Substitutions in a minibinder against a Paenibacillus CdiI protein

The target was a CdiI immunity protein domain-containing protein from Paenibacillus, or possibly one domain of it. Its site was a mostly helical surface with adjoining loops, mixing hydrophobic and charged side chains.

Target sequence: MEYKKKISLYKLDVEGELNVSPFEYLDTFAIRSELHRSRDQLKQCDLQLIQYCDQQLLNRIEEFYSYIAEIYSFNDSKKPLEEWWWHLDRVVAGELIVELDK

Starting minibinder, 71 residues: SSPKEALAAERAPKAIELLEKFLDDYIAAGLTLFQAERVLRKTRIIAEVLGLPQLAAFDRKVAGIVERLRQ

This is the structural model for those sequences.
Amino acid sequence: MEYKKKISLYKLDVEGELNVSPFEYLDTFAIRSELHRSRDQLKQCDLQLIQYCDQQLLNRIEEFYSYIAEIYSFNDSKKPLEEWWWHLDRVVAGELIVELDK
Amino acid sequence: SSPKEALAAERAPKAIELLEKFLDDYIAAGLTLFQAERVLRKTRIIAEVLGLPQLAAFDRKVAGIVERLRQ
């Protein structure tokens, strides 16, 4: 219920044009981290939808990185590396390889 | 001065402007508890992720609004 709304918000952001403030994507990534922490509670269909959203983000990774980097220093991120959305500098550089689950 | 402090000083006014606009738009639409809680969430995420202690005054303002609406 709550996580379905979070997935819907994540989907909207990764499918959409970058016409909202770059600060908005910090909440997007916070939502993605919440979904990651709750992953053992999610249905397979919800996990597949999250994987679809992750793929949309990765397909446009340079676009999102450039936009968000105007207000966020990815290179200073203290977040776990498994939460790769907090480390887009490394993803773009090819230093962090993202392998989507199942 | 460190690059992190310079970035924070540049970003704080822009973050405050954004958050004030969210709050103002919601007030014009008839501010609900739900909307006030969303603004508070965004404030706290932005402040934590970007290290912006300058948002503390705005946080207190919105937290007060949330508390009044919970009455």
């Amino acid at each position: 219920m709550e996580y379905k709304k979070k997935i819907s918000l994540y989907k909207l952001d990764v499918e959409g044009e970058l016409n909202v403030s770059p600060f908005e994507y910090l909440d997007t990534f916070a939502i993605r981290s919440e979904l990651h922490r709750s992953r053992d509670q999610l249905k397979q269909c919800d996990l597949q939808l999250i994987q679809y959203c992750d793929q949309q983000l990765l397909n446009r990774i340079e676009e999102f990185y450039s936009y968000i980097a105007e207000i966020y220093s990815f290179n200073d991120s203290k977040k776990p590396l498994e939460e790769w959305w907090w480390h887009l500098d490394r993803v773009v550089a090819g230093e962090l390889i993202v392998e989507l689950d199942k | 001065s460190s690059p992190k402090e310079a970035l924070a000083a540049e970003r704080a006014p822009k973050a405050i402007e954004l958050l004030e606009k969210f709050l103002d738009d919601y007030i014009a639409a008839g501010l609900t508890l739900f909307q006030a809680e969303r603004v508070l969430r965004k404030t706290r995420i932005i402040a934590e992720v970007l290290g912006l202690p300058q948002l503390a005054a705005f946080d207190r303002k919105v937290a007060g609004i949330v508390e009044r609406l919970r009455q």

Every structure and outcome here was predicted, and none was measured. In the starting model, binder helix 1 lay against target F23 and I71, while helix 2 covered target F23, L26, A30, Y72 and W86 and paired with nearby acids. Each mutant was made from, and compared with, the best design so far, called the template.

The first mutant, K4Y+R11W+R41N, ranked far lower. Binder R41 had formed salt bridges with target D27 and E34, whereas asparagine offered only a hydrogen bond to D27. Binder W11 gave up a hydrogen bond to the target E70 backbone and spread over P22, F23 and I71, while binder Y4 only grazed the target. The pose shifted, drawing binder K14 and L18 off target F23, and no single substitution could be blamed.

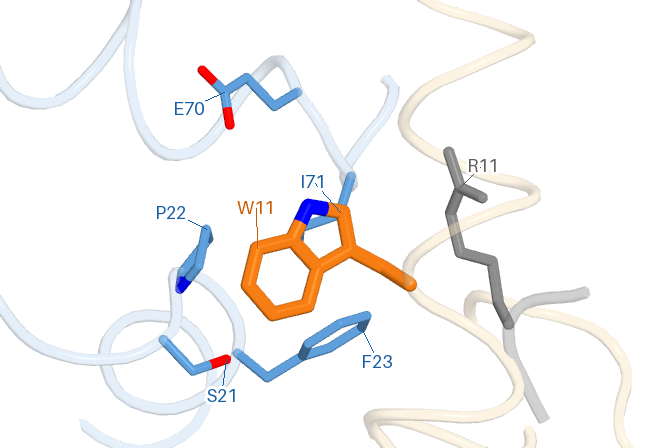
R11W near target P22, F23, E70 and I71, with the old binder laid onto the new pose (old side chain gray, new orange, target blue). In every panel, a dashed line is a polar contact in that particular model; the description keeps to bonds found in a majority of the models.

L18F was more likely to bind, by the model, and became the template. Leucine on helix 1 had touched target S21 and F23; phenylalanine kept both and reached E24. The broader ring probably covered this patch better, although binder R11 lost its hydrogen bond to target E70.

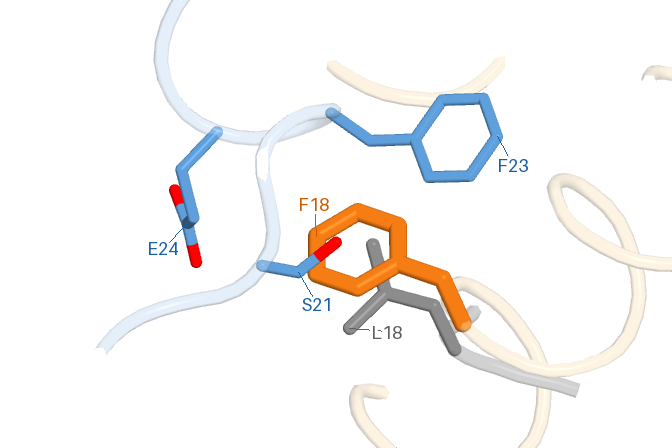
L18F beside target S21, F23 and E24.

For I46G+V49W, the predicted effect was strongly negative. Binder I46 had rested on target F23, and binder V49 among target L26, Y72 and W86. The mutant could not be placed reliably. Glycine may have left a hole and loosened helix 2, and tryptophan may have been too bulky.

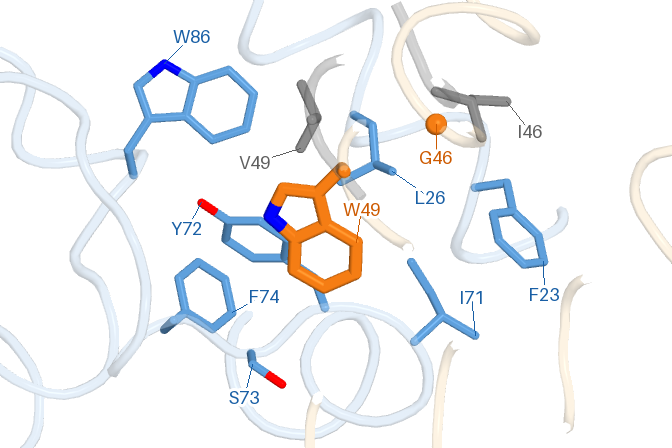
I46G+V49W laid onto the template pose, near target F23, L26, Y72 and W86.

F18L+R41F ranked much lower, again without a dependable pose. It undid the gain at binder position 18 and put an uncharged ring where arginine had paired with target D27 and E34. Both changes plausibly contributed.

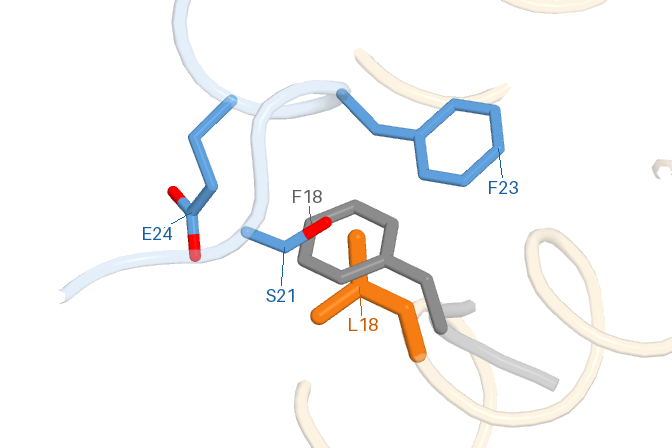
F18L beside target S21, F23 and E24.

F22E+F34E ranked higher and was carried forward. Binder F34 had made no lasting contact, while glutamate there formed a salt bridge with target K5. Binder F22 had only brushed target E24, and its replacement put like charges together. Binder K42 also went from a salt bridge with target D27 to simple packing. These mixed changes did not clearly explain the gain.

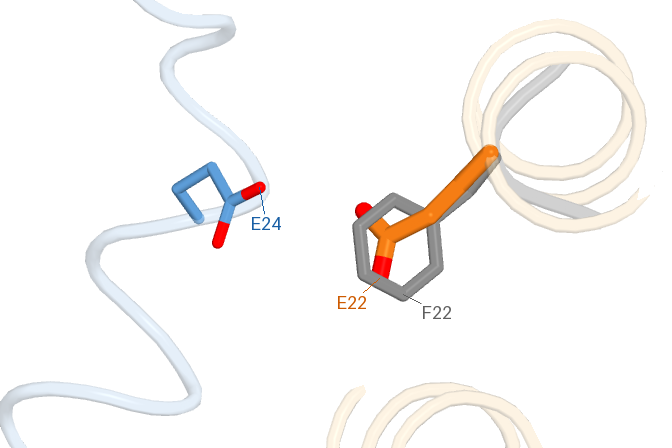
F22E next to target E24.

The model judged F18W+I45A less likely to bind. Tryptophan touched the same target residues as phenylalanine, but alanine lost isoleucine's packing against target L26 and A30 and met D27 instead. Either thinner packing under helix 2 or the larger ring could have been responsible.

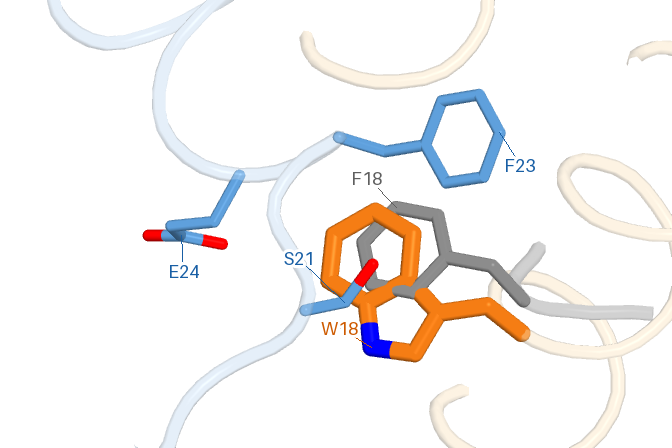
F18W against target S21, F23 and E24.

L7R left the ranking about the same and was not kept. Leucine had skimmed target S73, and arginine reached a salt bridge with target D76. Such a pair at the rim may gain little over leaving both charges in water.

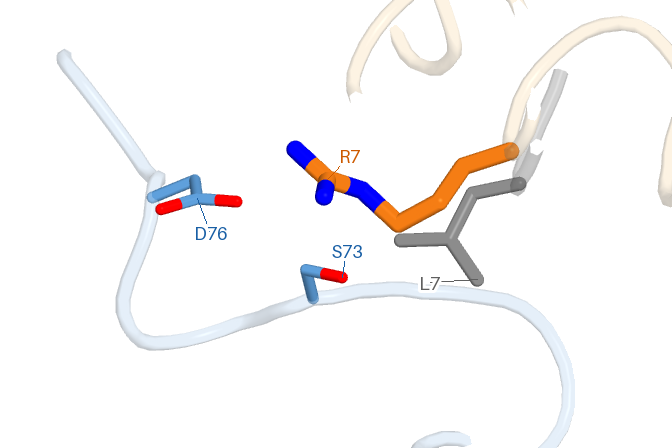
L7R near target S73 and D76.

R41H+I45V had a negative predicted effect. Histidine hydrogen-bonded to target D27 but lost the salt bridges to D27 and target E34, while valine kept target A30 and let go of L26. I suspected the loss of the long, positive side chain, though this pair alone could not establish that.

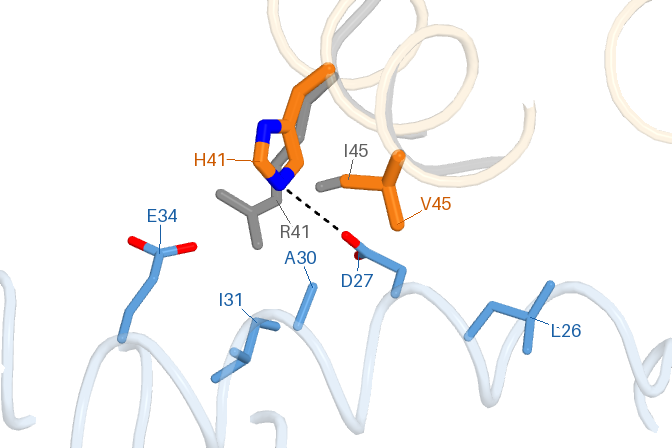
R41H+I45V facing target L26, D27, A30 and E34.

E22D+E34K+R41M was far less likely to bind, by the model. Binder D22 still sat near the like charge of target E24, binder K34 lost the salt bridge to target K5, and binder M41 made no stable contact. Once again, a lower rank accompanied the loss of the arginine facing the target's acids.

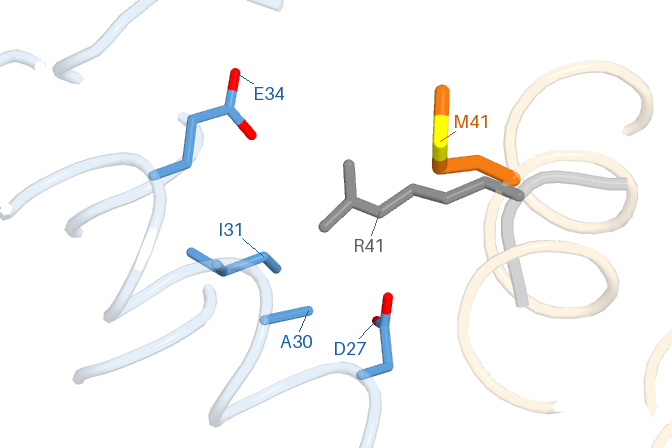
R41M opposite target D27, A30, I31 and E34.

K14E+A56D+E67K ranked about level with the template, which stayed. Binder position 14 lay against target F23 with either charge, suggesting that the contact used the side chain's carbon stem. Binder positions 56 and 67, on helix 3, remained clear of the target.

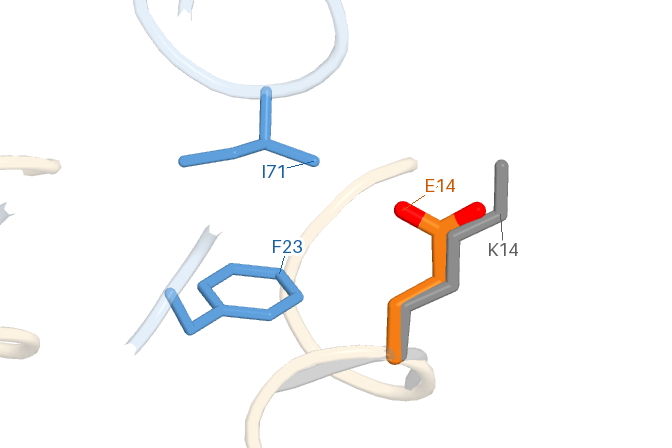
K14E near target F23 and I71.

I45V alone had a roughly neutral predicted effect and was not adopted. Valine held target A30 and lost L26 at no evident cost. That pointed to R41H as the harmful half of the earlier pair.

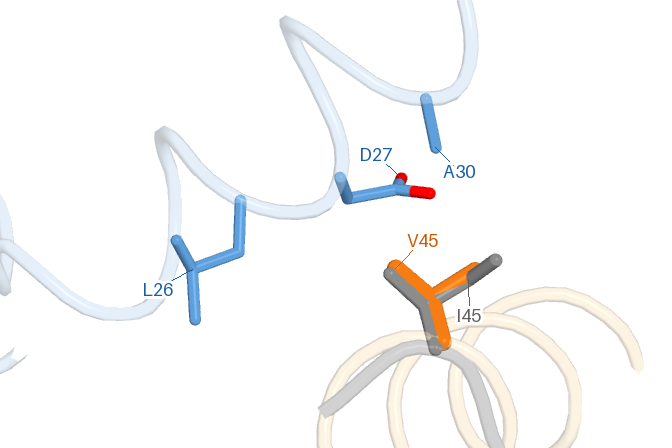
I45V beside target L26, D27 and A30.

L50K ranked far lower. Leucine had nestled against target F23, L26 and Y72, and with lysine the model found no convincing pose. The likely reason was the cost of burying a charge among hydrophobic side chains.

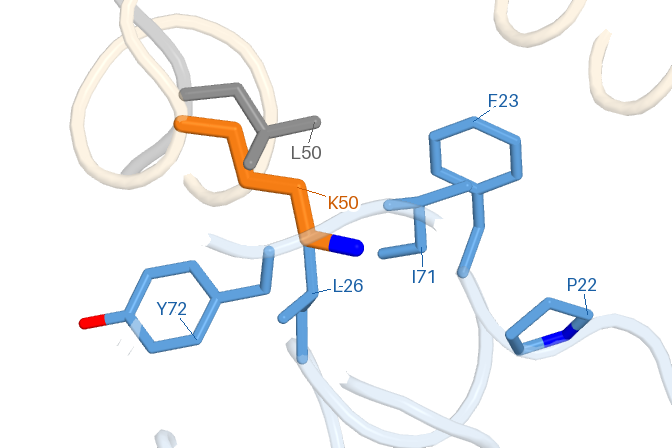
L50K laid onto the template pose, among target F23, L26, I71 and Y72.

With E34D, the model found binding about as likely as before, and the template stood. The shorter acid on the binder no longer held target K5, so that salt bridge seemed a poor explanation for the earlier gain from F22E+F34E.

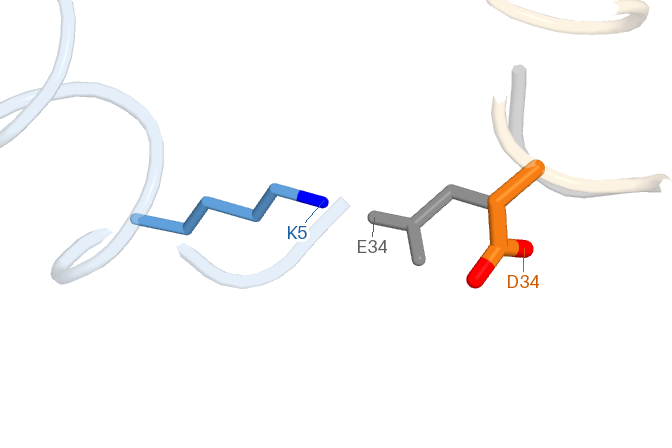
Binder E34D near target K5.

The predicted effect of L7R+R11L+I45V was positive, and all three substitutions entered the template. Binder R7 now hydrogen-bonded to the target E70 backbone. Binder L11 kept arginine's packing against target I71 without its hydrogen bond to that residue's backbone, and binder V45 sat on target A30. Since L7R and I45V had each been neutral alone, R11L probably mattered, either as a hydrophobic partner for I71 or in concert with the others.

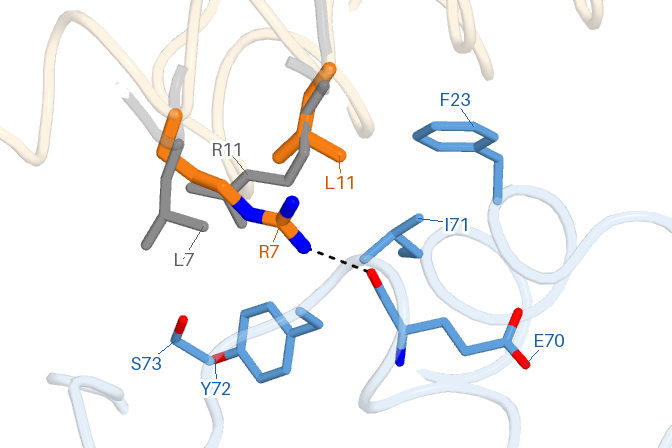
L7R+R11L near target F23, E70, I71 and S73.

A15L+V45Y ranked much lower and could not be positioned with confidence. Binder A15 had lain against target F23, and binder V45 against target A30. Both replacements were larger, so one or both may have wedged the surfaces apart.

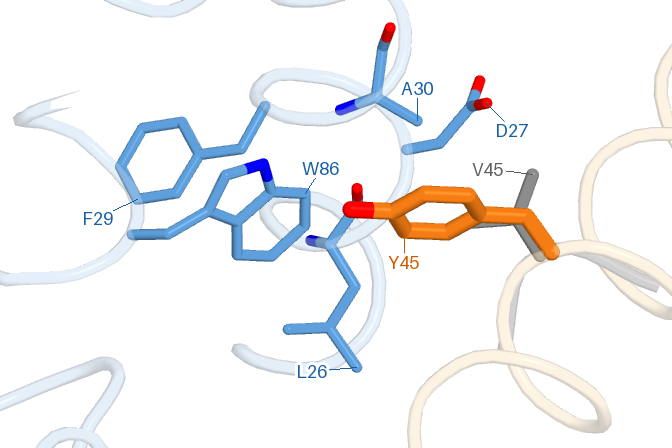
V45Y laid onto the template pose, near target L26, F29, A30 and W86.

R38G+V45N made little difference to the ranking and was set aside. Glycine lost arginine's contact with target L9, while asparagine stayed on target A30 and added a hydrogen bond to D27. Binder R41 lost its salt bridge to target E34 but kept the one to D27, perhaps its more important partner.

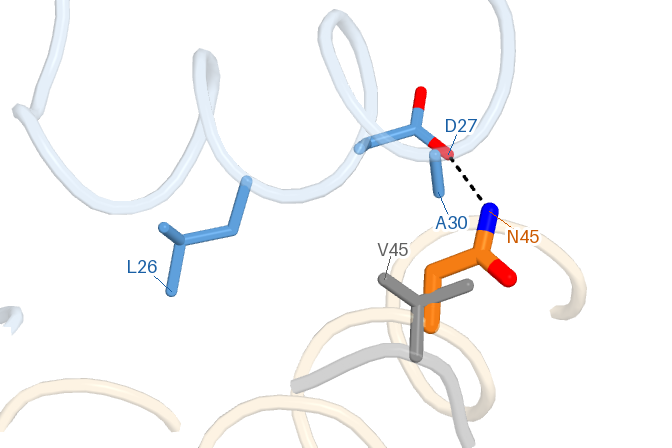
V45N beside target L26, D27 and A30.

By the model, L11Y+K42N+E48K was much less likely to bind. Binder K42 had paired with target E24 and leaned on D27, whereas asparagine scarcely reached D27. Binder Y11 still met target I71, but binder R7 lost its backbone hydrogen bond, and binder position 48 stayed out of contact. The missing salt bridge was a plausible cause, though not an isolated one.

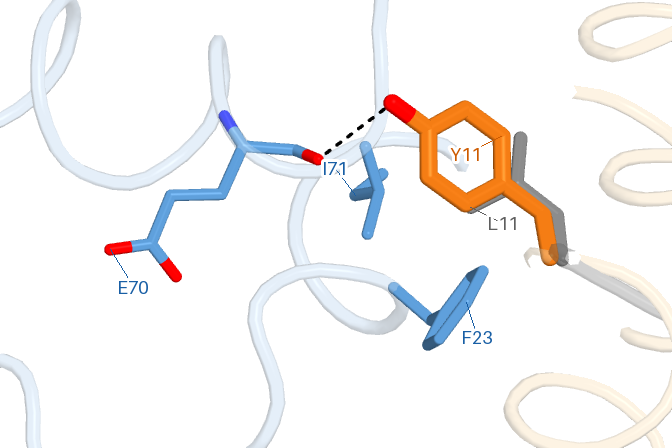
L11Y near target F23, E70 and I71.

R7D+R41M+L50E had a large negative predicted effect. The pose moved, binder D7 lost the hydrogen bond to target E70, and binder M41 exchanged salt bridges for contact with target A30. Binder E50 no longer engaged target F23, L26 and Y72, consistent with that patch disfavoring a charge of either sign.

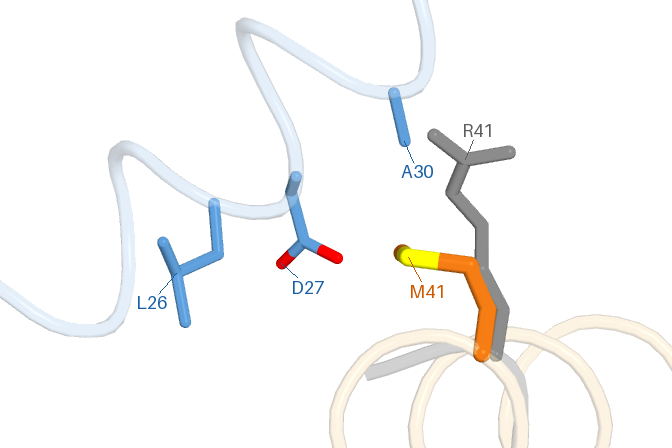
R41M near target L26, D27 and A30, with the old binder laid onto the new pose.

The best design overall was the template established by L7R+R11L+I45V. It carried L7R+R11L+L18F+F22E+F34E+I45V relative to the start, ranked far higher than the start, and had a confidently predicted interface.

Final sequence: SSPKEARAAELAPKAIEFLEKELDDYIAAGLTLEQAERVLRKTRVIAEVLGLPQLAAFDRKVAGIVERLRQ

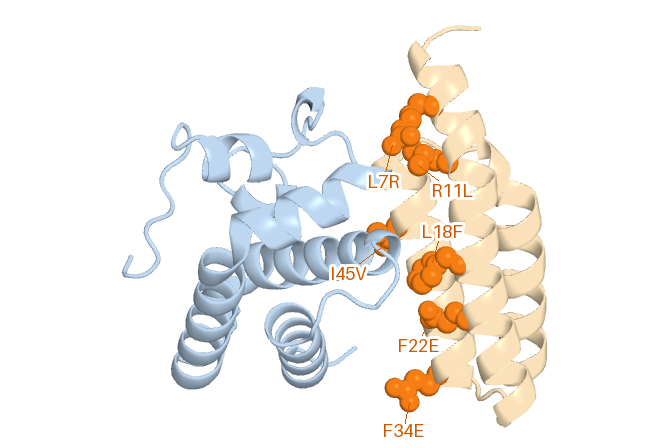
The final complex, with the target pale blue, the binder pale orange and side chains that differ from the start as orange spheres.

The predictions favored a close hydrophobic fit over target F23, L26, Y72 and W86, supplied by binder A15, F18, I46, V49 and L50. Single substitutions supported phenylalanine over leucine at 18 and leucine over lysine at 50. Leucine at binder position 11, against target I71, was favored in combination. Binder position 45, over target A30, accepted the medium-sized isoleucine, valine or asparagine.

Beside that patch, the model preferred long, positive side chains facing target E24, D27 and E34: arginine at binder position 41, whose every replacement came in a lower-ranked mutant, and, on thinner evidence, lysine at 42. Salt bridges at the rim counted for little. The changes to avoid were a charge at binder position 50 and, judging from combined substitutions, loss of the positive charges at 41 and 42, glycine at 46, and much bulkier side chains at 15, 45 or 49.